# Mutating a minibinder against protein canopy homolog 2

The surface this binder covers is mostly one long loop, a mix of polar and hydrophobic residues bordered by helix. It belongs to protein canopy homolog 2 isoform X4 from Myxocyprinus asiaticus. All complexes described here are models, and every binding outcome is a prediction drawn from them.

Target sequence: MNRTPSCRALVDEMEWAISQIDPKKIIQTGSFRINPDGSQSVREVPFARSEGHLLELMEEVCEKMKDYGERVDPTTNRKTYVRHTSRDGTAMDLSDVAFDSRVNSSLKFACETIVEQHEDEIIEFFAHETDNVKDKLCSKRTADENTLRDHEEGLHQDVD

Starting minibinder, 64 residues: GPVEEFKRALKQATGITATQVVSYIKFMVEQNGLSPEVERRLREIQMEYFRENGLESALPELEQ

Structure prediction before any mutation:
């Protein structure tokens, strides 16, 4: 099964969960620096994008696939995957959406596979507020570029 | 809970057909392992929704 729909939903759910955290909430990193005067300062980072919080989100995020349904365009038979449950109380257009637990199981399994295979990359993208995470993590070409860039002599960009 | 979740979903939905509402309950039961008692409560809410929206003809099993 194509993993792209589950990957895009994964990114959307991570971004939503992060957006719900007070951006001014901070945590201590457990590390210290030595100030010029010899005293110690505790290093602090924003909680929302901290590694520990991102790891906790990644443990829960694939359960959100239960909130997705498959919309089939009645004219073209194109399939898209959309939320059927609102996050914020906004009305949901459910025209042509099917509610099939097998679809949700497939989306969840793909989501879990992506998280296991790309854990460090996902943390990196969300910790640093990376732009276009969907394109960089989820697109077949972006995934190919990341794979090829790790193993090639640097010619990948010319081929695209 | 599932009863509140279903009520919220119906309130927020647009473009949903009677057939979709019926199938949504089955989906919730399968996805969440809901008991027959909870499913019965969801079906009661479904019937109230159909009455409020002029969809009674979609519920032939309601002969009582």
């Amino acid at each position: 099964m194509n993993r792209t729909p589950s990957c895009r939903a994964l990114v959307d759910e991570m971004e939503w969960a992060i957006s719900q955290i007070d951006p001014k909430k901070i945590i201590q990193t457990g590390s210290f620096r030595i100030n010029p005067d010899g005293s110690q300062s505790v290093r602090e980072v924003p909680f929302a994008r901290s590694e520990g919080h991102l790891l906790e989100l990644m443990e829960e995020v694939c359960e959100k696939m239960k909130d997705y349904g498959e919309r089939v365009d009645p004219t073209t038979n194109r399939k898209t995957y959309v939320r059927h449950t609102s996050r914020d109380g906004t009305a949901m257009d459910l025209s042509d959406v099917a509610f099939d637990s097998r679809v949700n199981s497939s989306l969840k399994f793909a989501c879990e596979t992506i998280v296991e295979q790309h854990e460090d990359e996902i943390i990196e993208f969300f910790a640093h507020e990376t732009d276009n995470v969907k394109d960089k993590l989820c697109s077949k070409r972006t995934a190919d570029e990341n794979t090829l860039r790790d193993h090639e002599e640097g010619l990948h960009q010319d081929v695209d | 809970g599932p009863v509140e979740e279903f009520k919220r979903a119906l309130k927020q939905a647009t473009g949903i057909t009677a057939t979709q509402v019926v199938s949504y309950i089955k989906f919730m039961v399968e996805q969440n392992g809901l008991s027959p008692e909870v499913e019965r409560r969801l079906r009661e809410i479904q019937m109230e929704y159909f009455r409020e929206n002029g969809l009674e003809s979609a519920l032939p099993e309601l002969e009582q």

The end of the binder's first helix and the loop after it run along target Gly89 to Leu94. Its second helix lies across target His84, Phe99 and their neighbors. Each trial is compared with the incumbent, the best design so far.

## Trial 1: G15N

G15N is predicted to leave binding about the same. Gly15, in the binder's loop, only grazes target Asp93, Leu94 and Ser95. Asparagine adds a hydrogen bond to Asp93, which may do little more than replace bonds to water. Glycine stays.

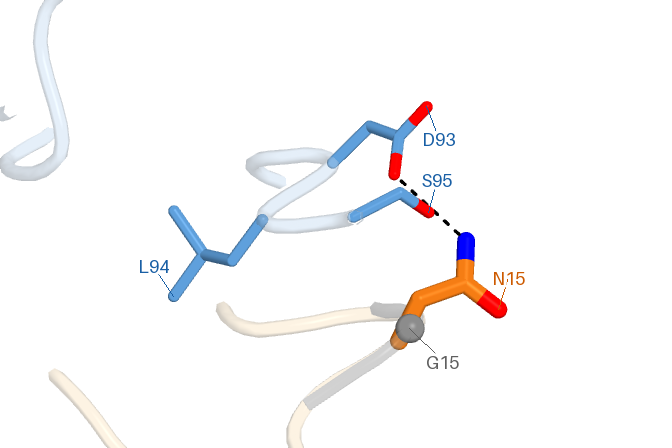
G15N near target Asp93, Leu94 and Ser95, with the old side chain gray, the new one orange and target residues blue. In every panel, a dashed line is a polar contact in that particular model; only those that persist from model to model count as bonds in the text.

## Trial 2: E30R

E30R is predicted to impair binding. Glu30, on the binder's second helix, hydrogen-bonds to target Ser101, whereas arginine just brushes it. Losing that bond is a plausible cause, and Glu30 is retained.

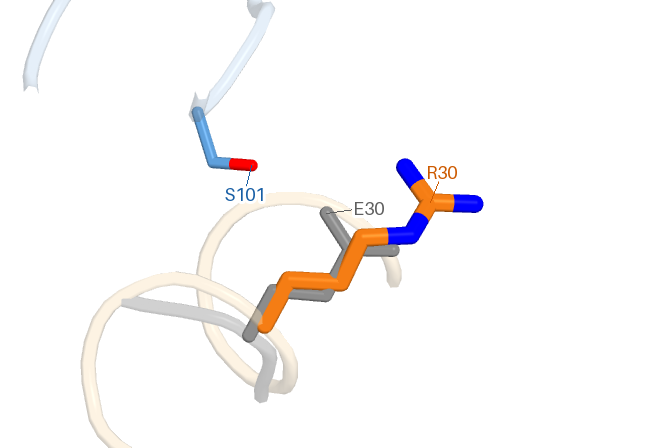
E30R beside target Ser101.

## Trial 3: A13K/Q20S/F27I

Together, A13K/Q20S/F27I are predicted to destabilize the complex severely. In the incumbent, Ala13 rests against target Leu94, Gln20 hydrogen-bonds to the backbone of Leu94 and Val97, and Phe27 contacts His84, Phe99, Asp100, Ser101 and Asn104. The variant cannot be placed reliably, so its contacts are unknown. An added charge, a shortened polar side chain or the lost ring could each contribute. All are dropped.

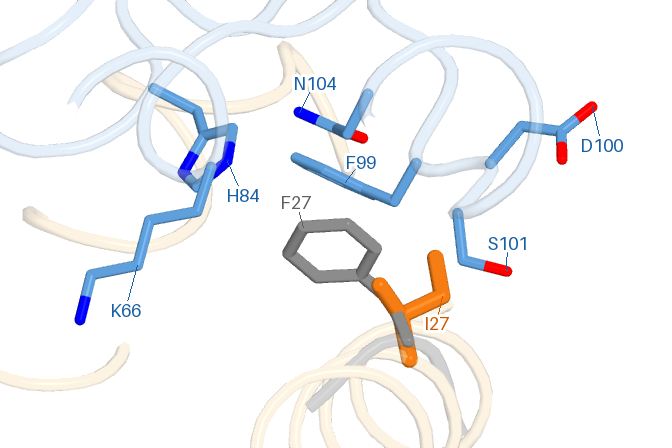
F27I, overlaid on the incumbent's pose, near target His84, Phe99 and Asn104.

## Trial 4: Q31L

Predicted binding hardly moves with Q31L. Gln31, on the binder's second helix, lies against target Lys66, and leucine does the same. The amide seems dispensable, but leucine offers no advantage and is not adopted.

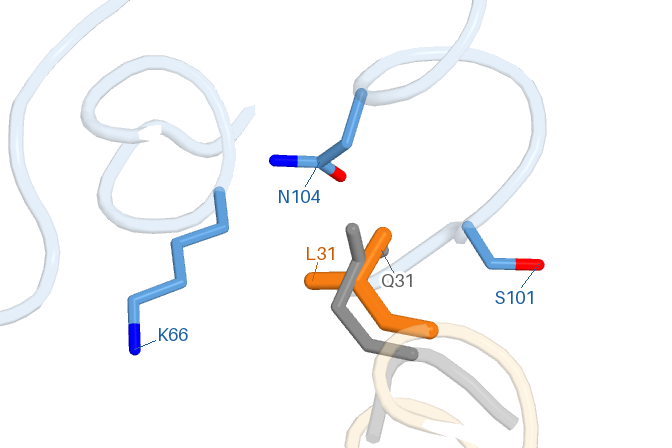
Q31L with target Lys66, Ser101 and Asn104.

## Trial 5: Q12S/Q20F/S23W

The combination Q12S/Q20F/S23W is predicted to impair binding greatly. No dependable pose emerges. Serine shortens a side chain that lay against target Gly89, phenylalanine cannot make Gln20's hydrogen bonds, and tryptophan adds bulk where Ser23 skimmed target Phe99. These effects cannot be separated, and the incumbent stands.

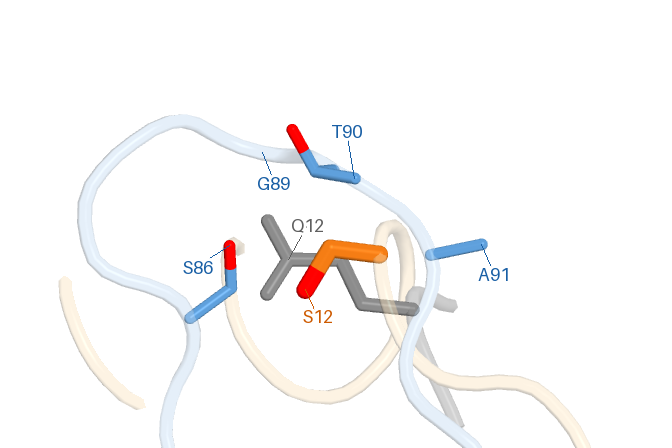
Q12S near target Ser86, Gly89, Thr90 and Ala91.

## Trial 6: F27S

On its own, F27S is predicted to destabilize the complex sharply. The binder no longer settles into a trustworthy pose. Serine is too small to cover the patch around target His84 and Phe99, so this single mutation suggests that the ring is an anchor. Phe27 remains.

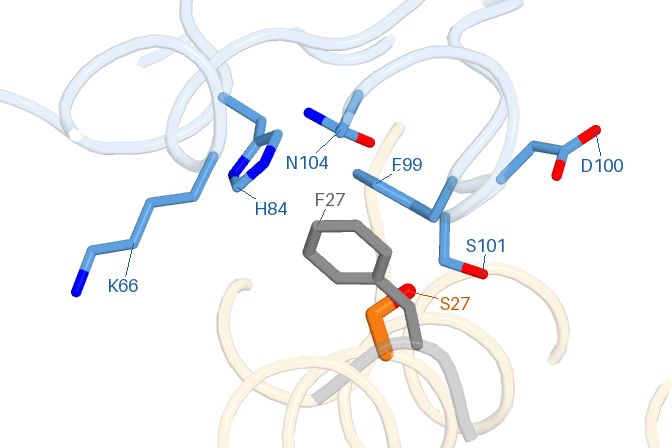
F27S, superimposed on the incumbent's pose, near target His84, Phe99 and Ser101.

## Trial 7: Q12I

Q12I makes no appreciable difference to predicted binding. At the end of the binder's first helix, Gln12 touches target Gly89 and forms a backbone-to-backbone hydrogen bond with Met92. Isoleucine keeps that bond but leans on Ser86 and Met92 in place of Gly89. The trade looks even, and the incumbent is unchanged.

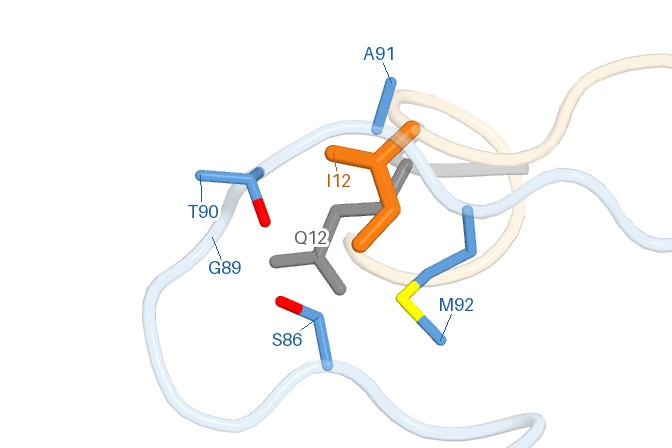
Q12I among target Ser86, Gly89 and Met92.

## Trial 8: Q12L

Q12L is predicted to improve binding. Leucine preserves the Gly89 contact and the Met92 backbone bond, and also reaches target Ala91. Since isoleucine brings no gain, shape probably matters along with hydrophobicity: leucine branches farther from the backbone and may fit these small residues better. This variant becomes the incumbent.

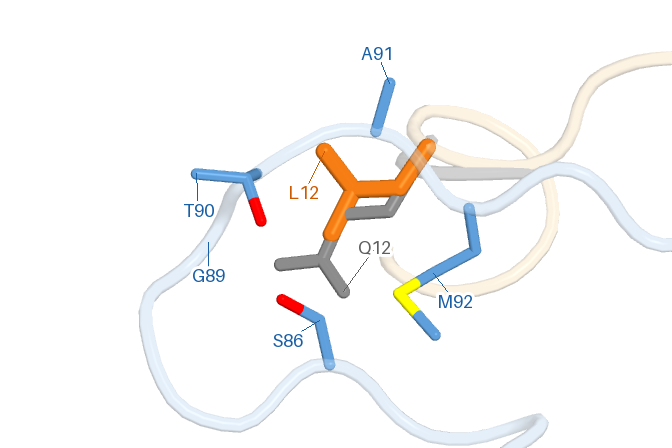
Q12L among target Gly89, Ala91 and Met92.

## Trial 9: F27W

With F27W, the complex is predicted to become more stable. Tryptophan still covers target His84, Phe99, Asp100 and Ser101, and the contact with Asn104 becomes a hydrogen bond. A broad ring with an NH donor seems well suited to this partly aromatic, partly polar patch. Trp27 is carried forward with Leu12.

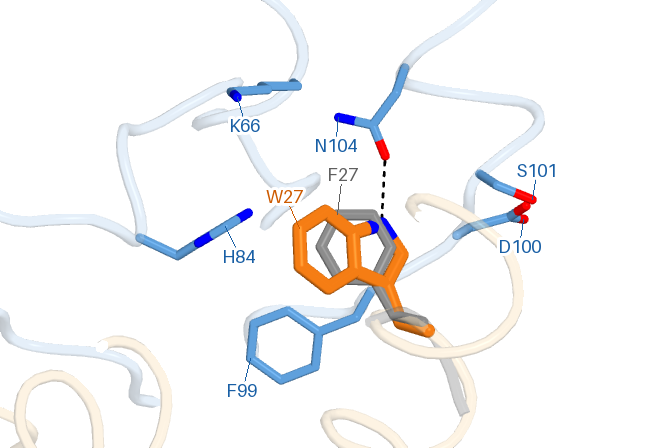
F27W with target His84, Phe99, Asp100, Ser101 and Asn104.

## Trial 10: L12H/W27S/Q31M

L12H/W27S/Q31M is predicted to weaken binding substantially. His12 keeps the Met92 bond, touches target Ser86 and hydrogen-bonds to the Gly89 backbone. Met31 settles against target Lys66, Ser101 and Asn104, which Gln31 only skims in this incumbent. Ser27 touches Phe99 and bonds to the Ser101 backbone, but gives up His84, Asp100 and Asn104. Given F27S, the missing ring is the likeliest cause, though it is not isolated here. The set is discarded.

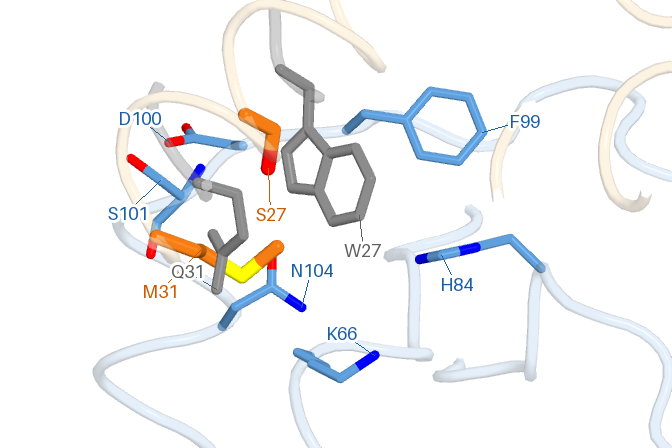
W27S and Q31M near target Lys66, His84, Phe99, Ser101 and Asn104.

## Trial 11: R8I/S23T/E30R

R8I/S23T/E30R is predicted to destabilize the complex. In the binder's first helix, Ile8 loses Arg8's faint contact with target Asp88 and Gly89. Thr23, like serine, only grazes Phe99. Arg30 lies against Ser101 without glutamate's hydrogen bond, echoing trial 2, although the other mutations may contribute. None is kept.

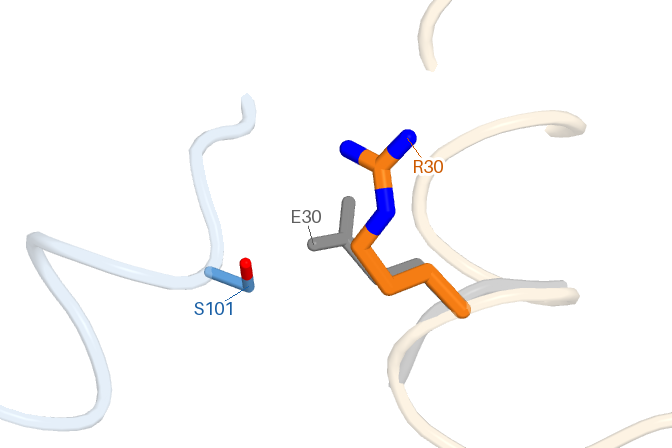
E30R next to target Ser101.

## Trial 12: G15A

Binding is predicted to hold steady with G15A. Ala15 forms a backbone hydrogen bond with target Leu94, while binder Thr14 loses its own. The bond appears to move along the loop with no net gain, and Gly15 is retained.

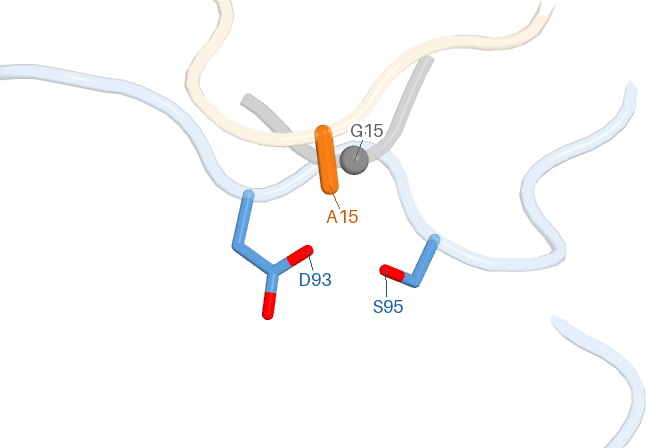
G15A near target Asp93 and Ser95.

## Trial 13: P2A/I25V/W27F

The mutations P2A/I25V/W27F are predicted to impair binding. Binder positions 2 and 25 have no lasting target contact before or after. Phe27 covers the same patch as tryptophan but loses the hydrogen bond to Asn104. Elsewhere, binder Glu5 gains a salt bridge to target Lys66 and binder Tyr24 a hydrogen bond to His84, evidently without compensating. The result agrees with trial 9, though effects on the binder's fold are possible. The incumbent holds.

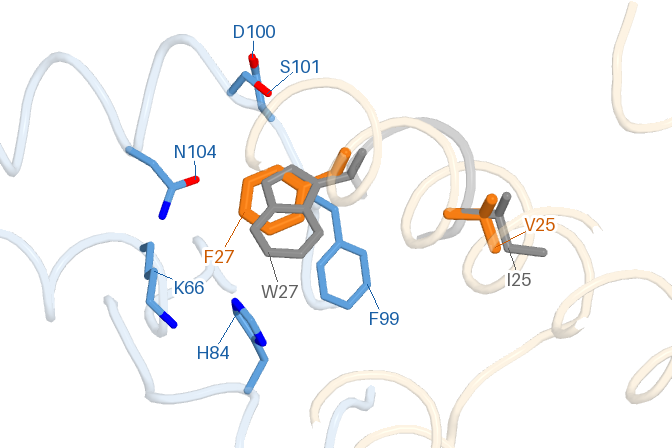
W27F and I25V, shown with target His84, Phe99 and Asn104.

## Trial 14: E30N

E30N leaves the predicted stability of the complex essentially unchanged. Asparagine makes less contact with target Ser101 but keeps the hydrogen bond. Alongside the arginine results, this suggests that the bond matters more than the negative charge. Glu30 stays.

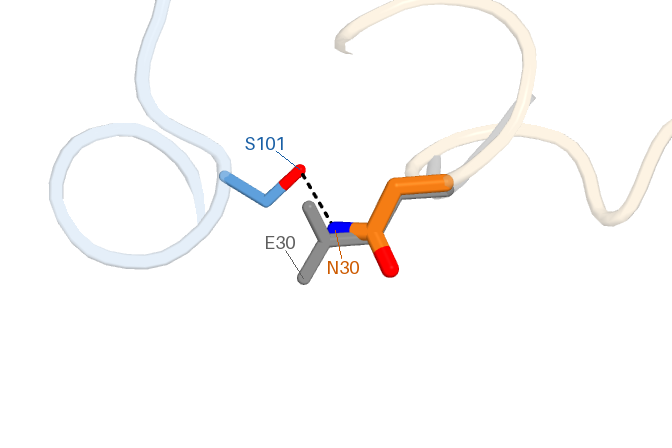
E30N beside target Ser101.

## Trial 15: G15K

G15K is predicted to impair binding severely. Like glycine, lysine makes only glancing contact with target Leu94 and Ser95, and it also brushes Asp93. These contacts do not explain the loss. Alanine and asparagine are tolerated, so glycine itself is not required, and lysine's length or charge may be responsible. The mutation is rejected.

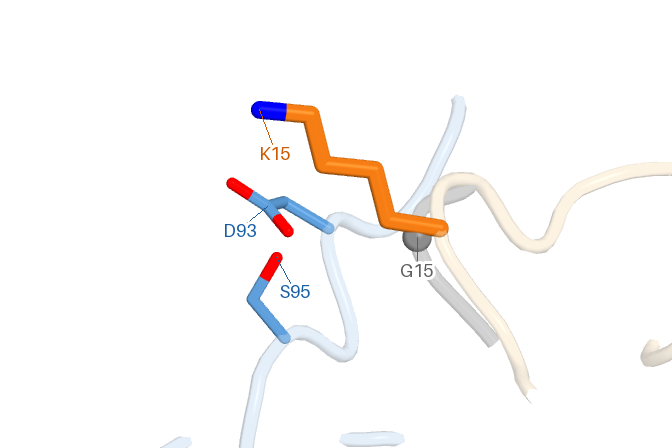
G15K near target Asp93 and Ser95.

## Trial 16: V3A/A9F/Q31M

V3A/A9F/Q31M is predicted to stabilize the complex. Binder position 3 stays out of the interface. Ala9, in the first helix, has no persistent target contact, but phenylalanine reaches Leu94 and Phe99, plausibly burying more hydrophobic surface. Flexible Met31 nestles against target Lys66, Ser101 and Asn104, where glutamine makes only light contact. No variant isolates these mutations, so the gain belongs to the set, and all are kept.

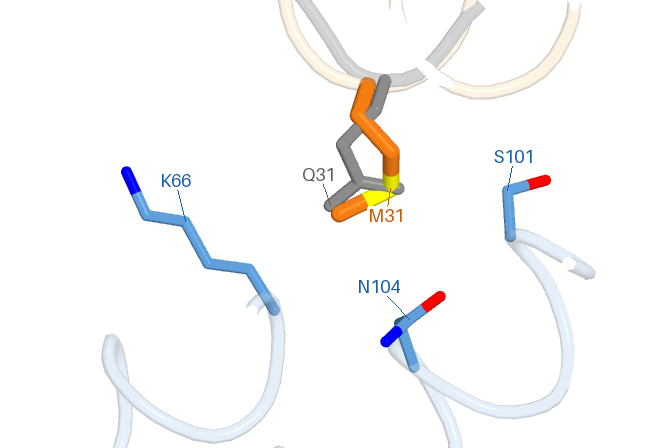
Q31M with target Lys66, Ser101 and Asn104.

## The final design

The best design overall carries V3A/A9F/Q12L/F27W/Q31M. It is predicted to bind far better than the starting design, and its interface is modeled with confidence.

Final sequence: GPAEEFKRFLKLATGITATQVVSYIKWMVEMNGLSPEVERRLREIQMEYFRENGLESALPELEQ

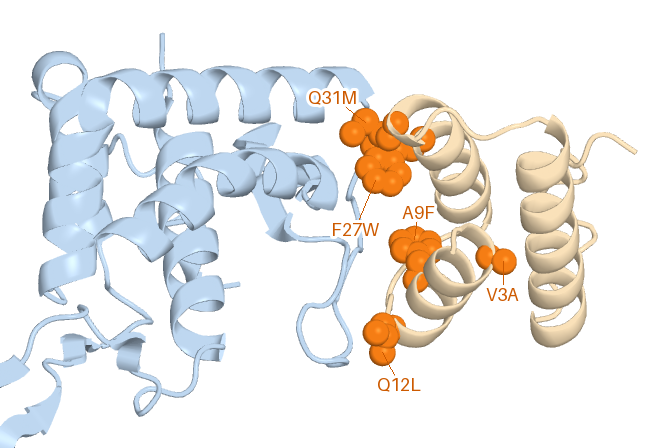
The final complex, with the target pale blue, the binder pale orange and side chains that differ from the start as orange spheres.

## What this target wants from a binder

The predictions favor a large aromatic side chain at binder position 27, over target His84 and Phe99, preferably tryptophan, which also hydrogen-bonds to Asn104. At position 12 they favor leucine, against target Gly89 and Ala91, and at position 30 a hydrogen-bonding partner for Ser101, either glutamate or asparagine. Phe9 and Met31 extend the nonpolar contact, though they are supported only as part of a set.

The rest of the modeled interface is inherited from the start. Binder positions 12 and 14 pair their backbones with the target loop at Met92 and Leu94, Ala13 and Ile16 flank Leu94, and Tyr24 meets His84 and Phe99. Gln20 bonds to the backbone of Leu94 and Val97, and both variants that replace it fare much worse, although neither changes it alone.

The predictions disfavor serine at position 27, arginine at 30 and lysine at 15, where glycine, alanine and asparagine are all tolerated. An extra hydrogen bond alone does not assure a predicted gain, and the favored designs add to the interface while keeping its aromatic anchor and backbone pairing intact.